# Mutating a minibinder against an arthropod DUF7153 protein

The target is a DUF7153 domain-containing protein from Arthropoda.

Target sequence: MCNGAGYEEVASIIKPSLDDPIPNRTGYIISAFRVFPGEDREKLEKNWLTWTGARQVYASLPRHLGLRRLTFHKKLFPDGGITYVLMCECSALVQHVTEALVFVDHLRARCCGYTALYRPVDVF

Starting binder sequence: SARERAERSAAELRRFFGDDARVVEIELVALETGRRVRLPAVEIEFDPGRVFYLLDEESLREADPELARGRWVVPGRRSARVLVPLAERVQ

Predicted complex (target, then binder):
Amino acid sequence: MCNGAGYEEVASIIKPSLDDPIPNRTGYIISAFRVFPGEDREKLEKNWLTWTGARQVYASLPRHLGLRRLTFHKKLFPDGGITYVLMCECSALVQHVTEALVFVDHLRARCCGYTALYRPVDVF
Amino acid sequence: SARERAERSAAELRRFFGDDARVVEIELVALETGRRVRLPAVEIEFDPGRVFYLLDEESLREADPELARGRWVVPGRRSARVLVPLAERVQ
């Protein structure tokens, strides 16, 4: 089974217990960054908090959005460049969508890459 | 069409996520009625047991206007999440 295909989590700031259930209303802020081979990848991976916007999320995301997991991922099988992903799980995102969108717009203004806000459709 | 929108989304996402962003067909099952809807979605697997299926909002509404009002599951994938972008922009 190709478990872990695509991306590997390589760092985190906030990570809940493995047994904690994911709230049904959990939304996501997902950022993806493509880095070309000429970059110093070891330095980028050590300093991920500064260039991904993760420090800004941790420090400035409104607390009532319920940030519960903030993780940094690296693409396992590069295809010419390397992609890094920042994933932010927020337990109350969908209750405060307008405020979340304003925050995401601020992240987008600072970052070269992909940043998007996602809401769940499925309900378990 | 829903397939064309999914393929365009996947192509855009590949610029950042790489070749792991691909279009697959998924099935959603309504909890209350058992009704089944099949949709193209962009599949991204991050780590073991965390598969995200990304759907376009327009395609959801076209497939079944009741999707937003119902409760749905993806059969056979307990850890899968089905997500819709609220503000997707490539900049």

All structures and binding outcomes here are computed predictions, and none comes from an experiment.

## F46L and R81P

Q: How does the starting design respond to F46L in strand 2 together with R81P in strand 4?

A: The pair is predicted to diminish binding, so the starting design remains the running best. Binder F46 rests against target Y7, V85 and M87, whereas the smaller leucine meets H73 and V85. Proline removes the hydrogen bond from binder R81 to target Y28, and the binder shifts on the target. Either the missing ring or proline's poor fit in a strand could be responsible.

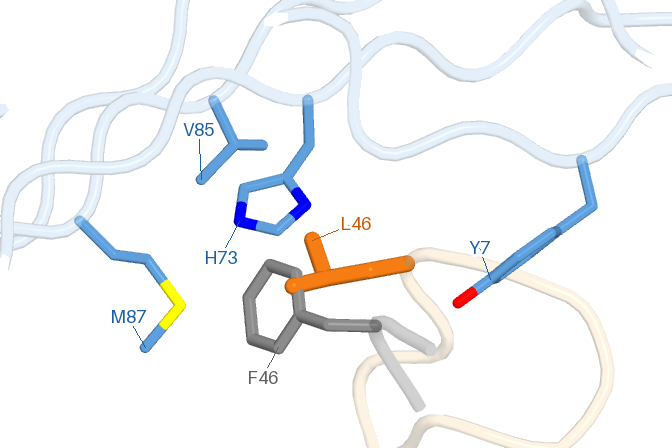
F46L beside target Y7, H73, V85 and M87, with the old side chain gray, the new one orange and target residues blue. Dashes in these pictures mark polar contacts in a single prediction; the text follows the consensus of the predictions, so the two can differ.

## E45V and R81E

Q: What happens when E45V removes an acid from strand 2 and R81E adds one to strand 4?

A: The variant scores about level with the running best and is not kept. Binder position 45 only grazes the target's N-terminal region with either side chain. Binder E81 gives up the hydrogen bond to target Y28, which suggests that this bond is dispensable, unless the valine compensates for it.

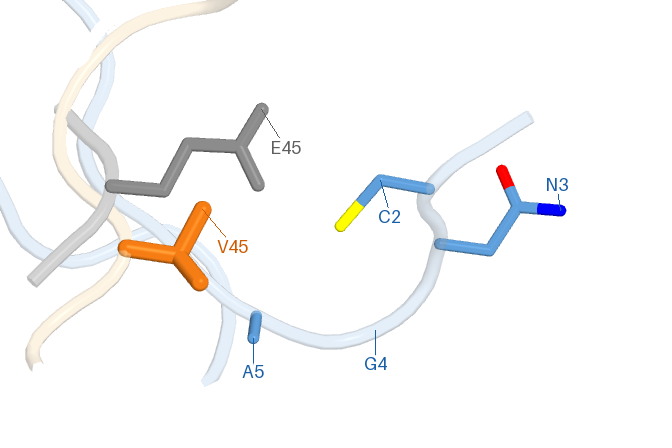
E45V near target C2, N3, G4 and A5.

## L83F and L86F

Q: What is the effect of placing aromatic rings on strand 4 through L83F and L86F?

A: This variant underperforms in silico and is dropped. Binder F83 retains leucine's partners, target Y28, Y118 and P120, while F86 adds target L93 and Y118 to its own. In helix 1, however, binder F16 loses target G113, and F17 loses target Y114 and a backbone hydrogen bond to Y7. Extra bulk on the strand may disturb the seating of the helix.

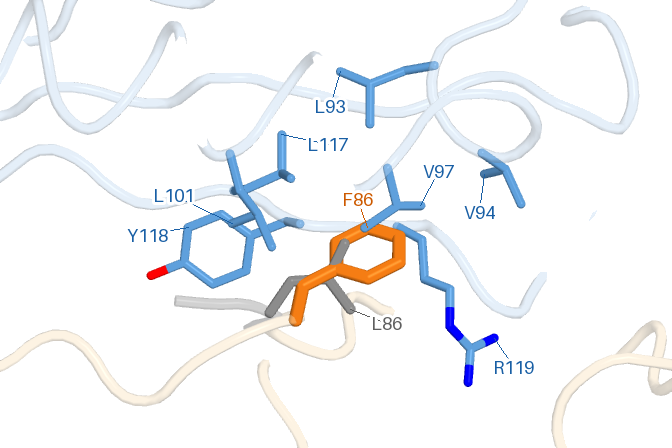
L86F among target L93, V97, L117, Y118 and R119.

## E88A

Q: How does trimming a strand 4 glutamate with E88A affect the design?

A: The mutation is predicted to be tolerated, and the running best is unchanged. Neither glutamate nor alanine holds a lasting contact with the target here, so the charge appears to contribute little in this design.

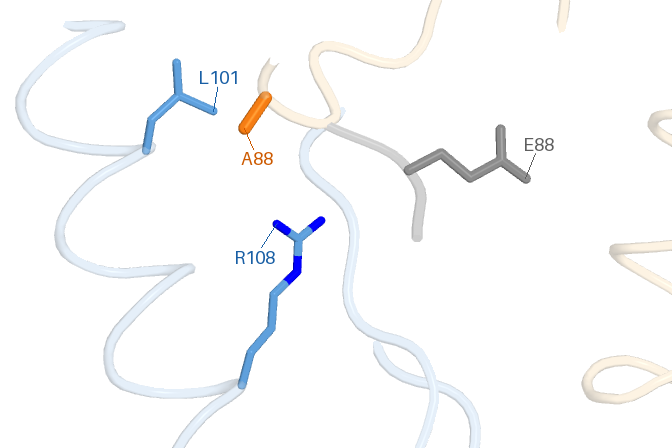
E88A near target L101 and R108, with the old binder overlaid on the new pose.

## R81Y

Q: What does R81Y, an aromatic replacement in strand 4, do on its own?

A: It scores below the running best and is discarded. Tyrosine loses arginine's hydrogen bond to target Y28 and finds no stable partner, and binder F52 also leaves Y28. Both losses occurred in the tolerated variant containing R81E, so they do not by themselves explain the decline.

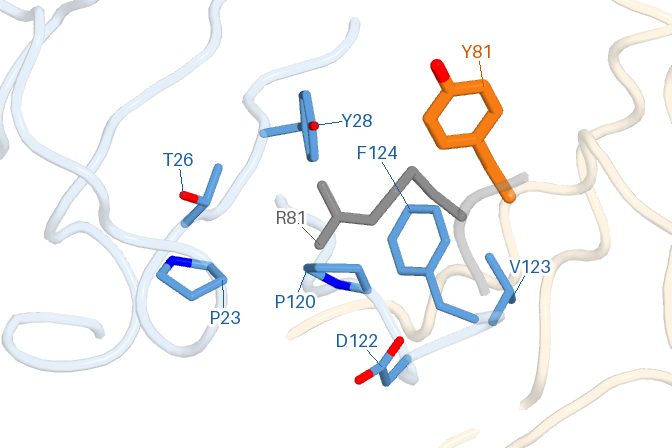
R81Y with target Y28, P120, D122 and F124.

## D20E and E45D

Q: What follows from lengthening a loop acid with D20E and shortening a strand 2 acid with E45D?

A: Predicted binding stays about the same, and neither mutation is adopted. Binder position 20 loses its salt bridge to target K75 but adds contact with Y7. Binder D45 settles against target A5 and forms a backbone hydrogen bond with G6. The gains and losses may roughly cancel.

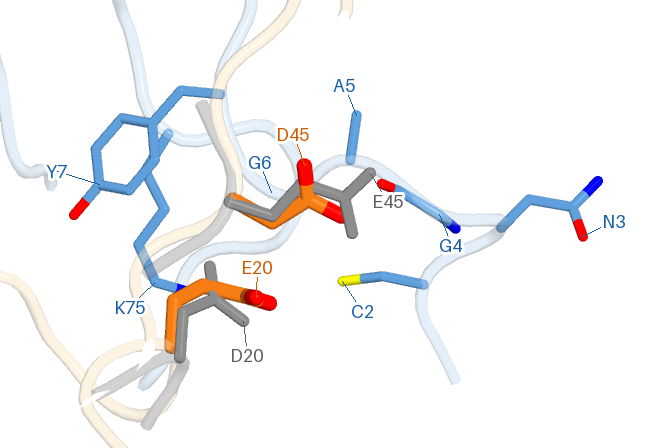
D20E and E45D with target A5, G6, Y7 and K75.

## F16Y and R78A

Q: How does the binder fare with F16Y in helix 1 and R78A in a loop?

A: It performs on a par with the running best in silico and is not carried forward. Binder Y16 keeps the backbone hydrogen bond to target T83 and still lies against G113 and Y114, though no longer A32. The site seems able to accommodate the added hydroxyl. Binder position 78 has no persistent target partner before or after.

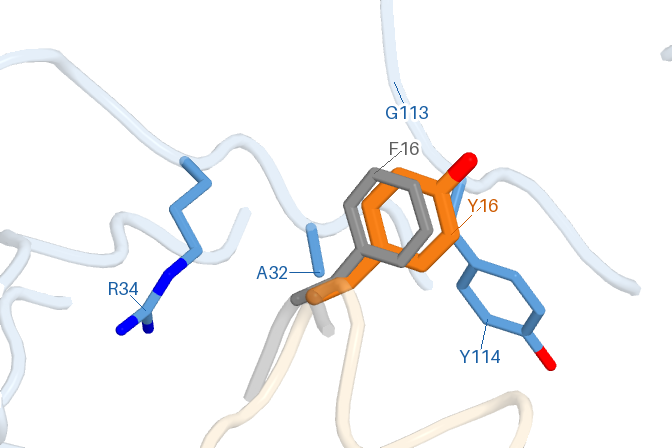
F16Y beside target A32, R34, G113 and Y114.

## F46W and D47E

Q: What comes of the neighboring strand 2 mutations F46W and D47E?

A: They are predicted to boost binding, and this variant becomes the running best. Binder W46 keeps target Y7, V85 and M87, reaches H73 as well, and makes a backbone hydrogen bond with Y7. The larger indole plausibly covers this mostly hydrophobic surface more fully. Meanwhile, binder D47 sat close to the like-charged target E9, whereas E47 merely brushes Y7. Better packing or less repulsion could each help, and the pair does not separate them.

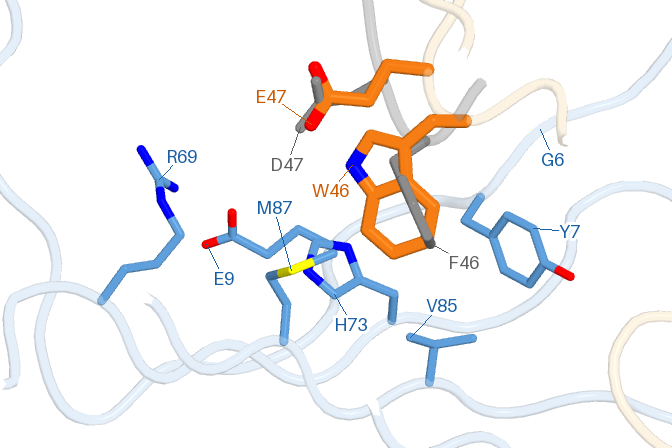
F46W and D47E with target Y7, E9, H73, V85 and M87.

## R14D and R81A

Q: What is the result of replacing arginines with R14D in helix 1 and R81A in strand 4?

A: The variant scores far below the running best and is rejected. In the running best, binder R81 hydrogen-bonds to target Y28, leans on P120 and forms a salt bridge with D122, all of which alanine loses. Binder position 14 has no stable target contact, but reversing its charge could affect the helix, so the drop cannot be assigned to R81A alone.

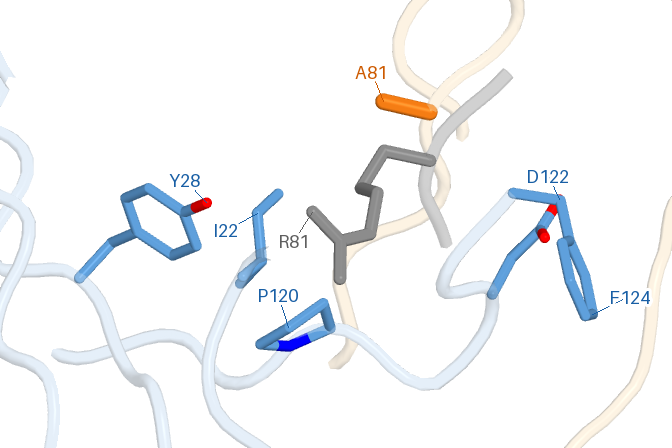
R81A with target I22, Y28, P120, D122 and F124.

## R71W and L86E

Q: How do the loop mutation R71W and the strand 4 mutation L86E perform together?

A: The combination is predicted to be damaging and is set aside. Binder L86 nestles among target V97, L117, Y118 and R119. Glutamate keeps L117 and meets L101 but loses the others, and the binder's position shifts. A carboxylate is probably a poor match for this largely nonpolar patch. Binder W71 also loses arginine's contact with target F124, which may contribute.

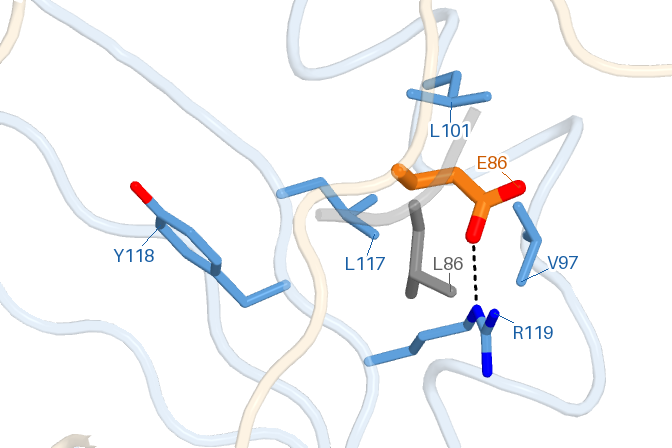
L86E among target V97, L101, L117, Y118 and R119.

## P85L

Q: What happens when P85L exchanges a strand 4 proline for leucine?

A: The variant outperforms the running best in silico and takes its place, adding P85L to F46W and D47E. Both side chains lie against target Y118, but nearby, binder A87 gains a backbone hydrogen bond with target L117 and binder V84 picks up contact with target R119. Proline restricts the backbone and lacks an amide hydrogen, so replacing it likely lets strand 4 pair more regularly with the target's strand.

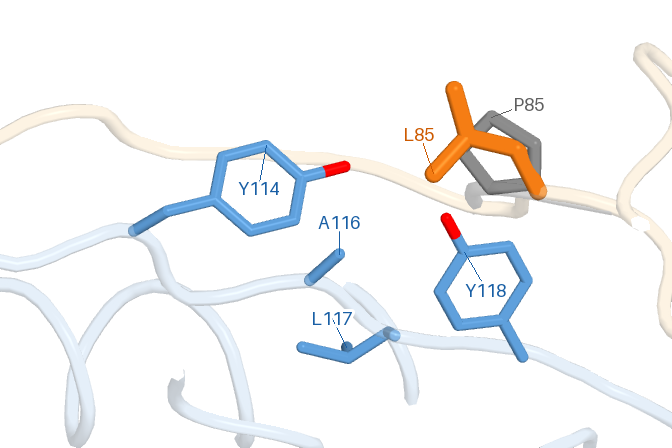
P85L beside target Y114, A116, L117 and Y118.

## L54H

Q: What does a polar ring in strand 3, introduced by L54H, do to the design?

A: It is predicted to diminish binding, so leucine stays. Histidine maintains contact with target Y118 and adds a hydrogen bond to it, but binder F17 loses target K75 and Y114, and binder E45 loses target A5. The new bond apparently does not repay these losses or the cost of partly burying a polar group.

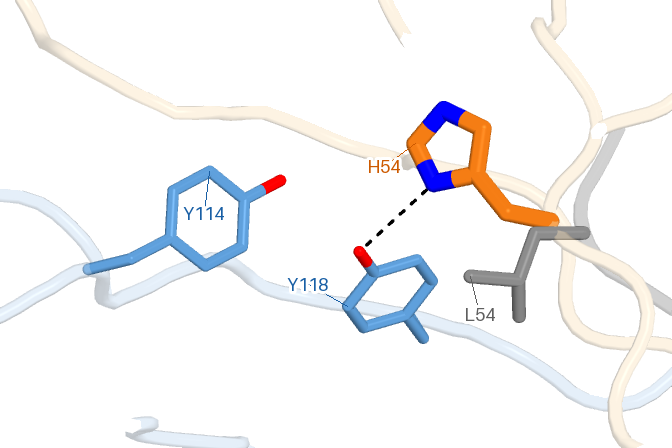
L54H near target Y114 and Y118.

## W72Y and V90L

Q: Where does a variant with W72Y in a loop and V90L in strand 4 stand?

A: The mutations are predicted to be tolerated, without displacing the running best. Binder Y72 still touches target V121 and adds backbone hydrogen bonds with V121 and V123. Binder L90 only skims target Y114, where valine sat more closely, so a gain at one site may offset a loss at the other.

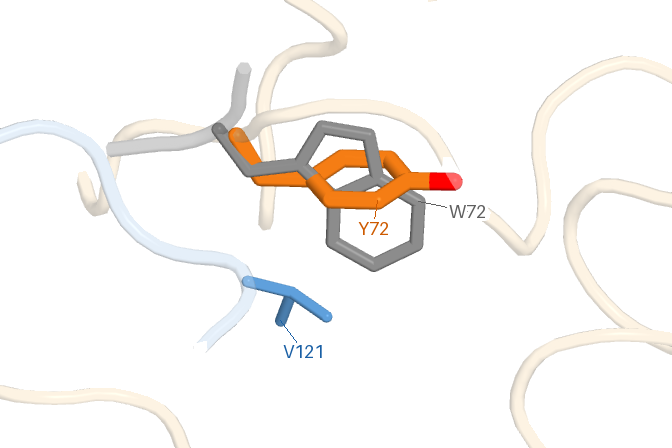
W72Y next to target V121.

## L55V

Q: How does shortening a strand 3 side chain with L55V turn out?

A: The variant scores below the running best and is not retained. Binder L55 has only a glancing contact with target V121, and valine has no lasting one. So small a difference does not explain the result, and the cause may lie in the binder's own packing.

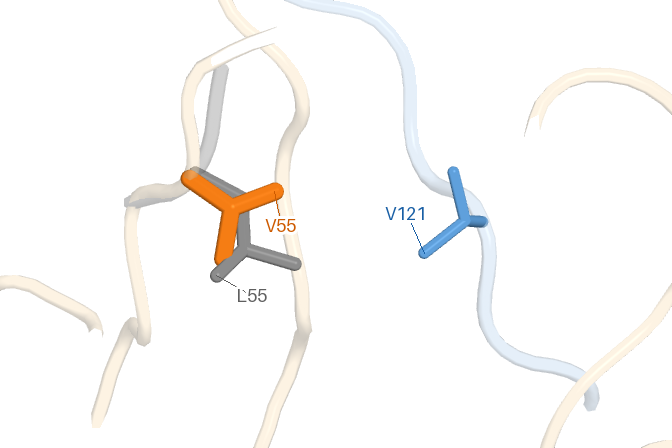
L55V near target V121.

## A87I

Q: What is the consequence of A87I, which puts a branched side chain on strand 4?

A: It is predicted to be severely damaging, and alanine is kept. Binder A87 fits against target L101 and shares a backbone hydrogen bond with L117. Isoleucine loses that bond and hardly reaches L101, while binder E88 and F17 lose interactions with target Y114. Bulk so close to the backbone probably pushes the paired strands apart.

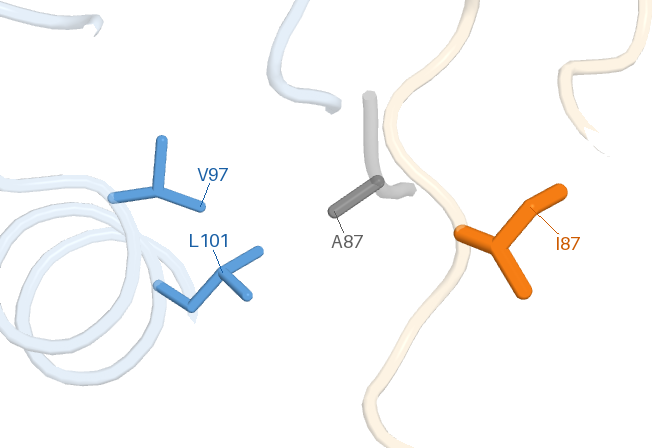
A87I beside target V97 and L101.

## G18E and A87F

Q: What results from combining G18E, in the loop after helix 1, with A87F in strand 4?

A: The pair underperforms in silico, leaving the running best in place. Binder E18 gains a salt bridge with target R34, and F87 preserves both the contact with target L101 and the backbone bond with L117. However, binder F17 loses target K75 and Y114. Giving up glycine's flexibility may strain the loop, or the ring at position 87 may alter the fit.

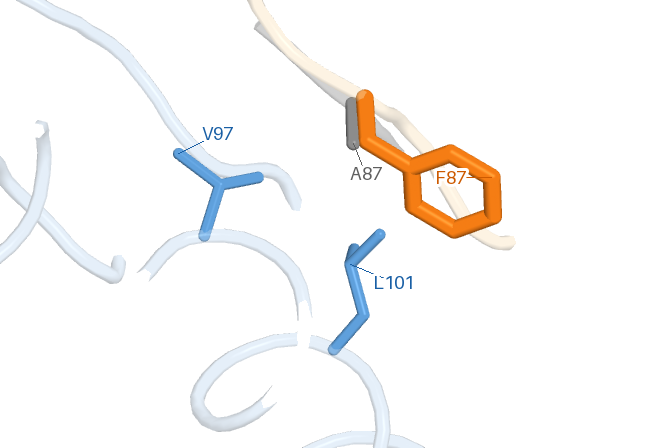
A87F beside target V97 and L101.

## E57N

Q: How does the design respond when E57N neutralizes a charge in helix 2?

A: The mutation is predicted to diminish binding and is not adopted. Binder E57 forms a salt bridge with target R119, which the shorter, uncharged asparagine scarcely reaches. With no other mutation present, the lost charge pair is the likeliest cause.

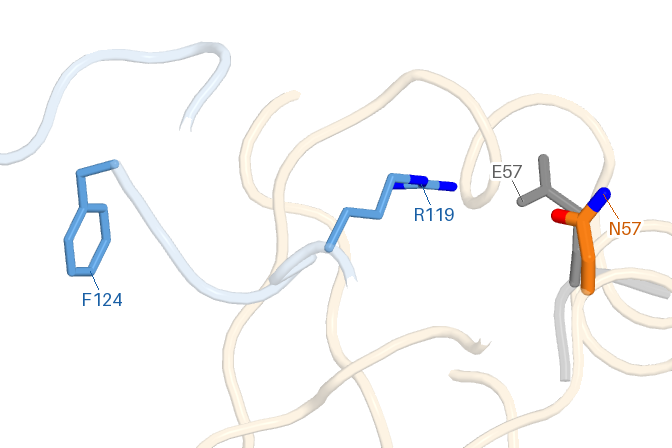
E57N with target R119 and F124.

## The final design

The overall best design carries F46W, D47E and P85L. It scores far above the starting design, and its interface is predicted with confidence.

Final binder sequence: SARERAERSAAELRRFFGDDARVVEIELVALETGRRVRLPAVEIEWEPGRVFYLLDEESLREADPELARGRWVVPGRRSARVLVLLAERVQ

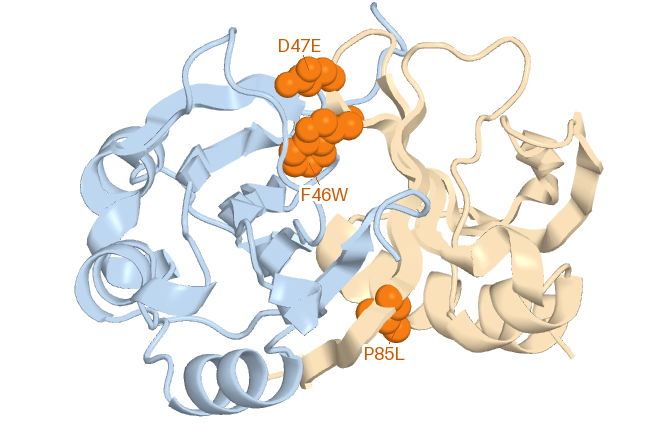
The final complex, with the target pale blue, the binder pale orange and the side chains changed by F46W, D47E and P85L as orange spheres.

## What this target wants from a binder

The predictions favor a binder strand that pairs along target G113 to V121, using backbone hydrogen bonds from binder V82, V84, L86, A87, R89 and Q91. On that strand they prefer leucine to proline at position 85 and a small alanine at 87, facing target L101. Leucines at 83 and 86 suit the nonpolar surface around target Y118 and V97.

Elsewhere, the favored design places aromatic side chains on the target: binder F16 and F17 against target A32 and Y114, and binder W46, introduced together with E47, over target Y7, H73, V85 and M87. The predictions also favor leucine at binder positions 54 and 55, and an acid at 57 opposite target R119. Arginine is the cautious choice at binder position 81, although it is not among the final design's steady contacts and glutamate was tolerated alongside E45V.

The clearest things to avoid in the binder are isoleucine at 87, proline at 85, histidine at 54, valine at 55, tyrosine at 81 and loss of the charge at 57. Paired mutations also argue, less directly, against an acid at 86 or phenylalanines at both 83 and 86. Several variants gain a local contact yet score lower as binder F17 leaves target Y114, so a new contact is best judged by what happens across the whole modelled interface.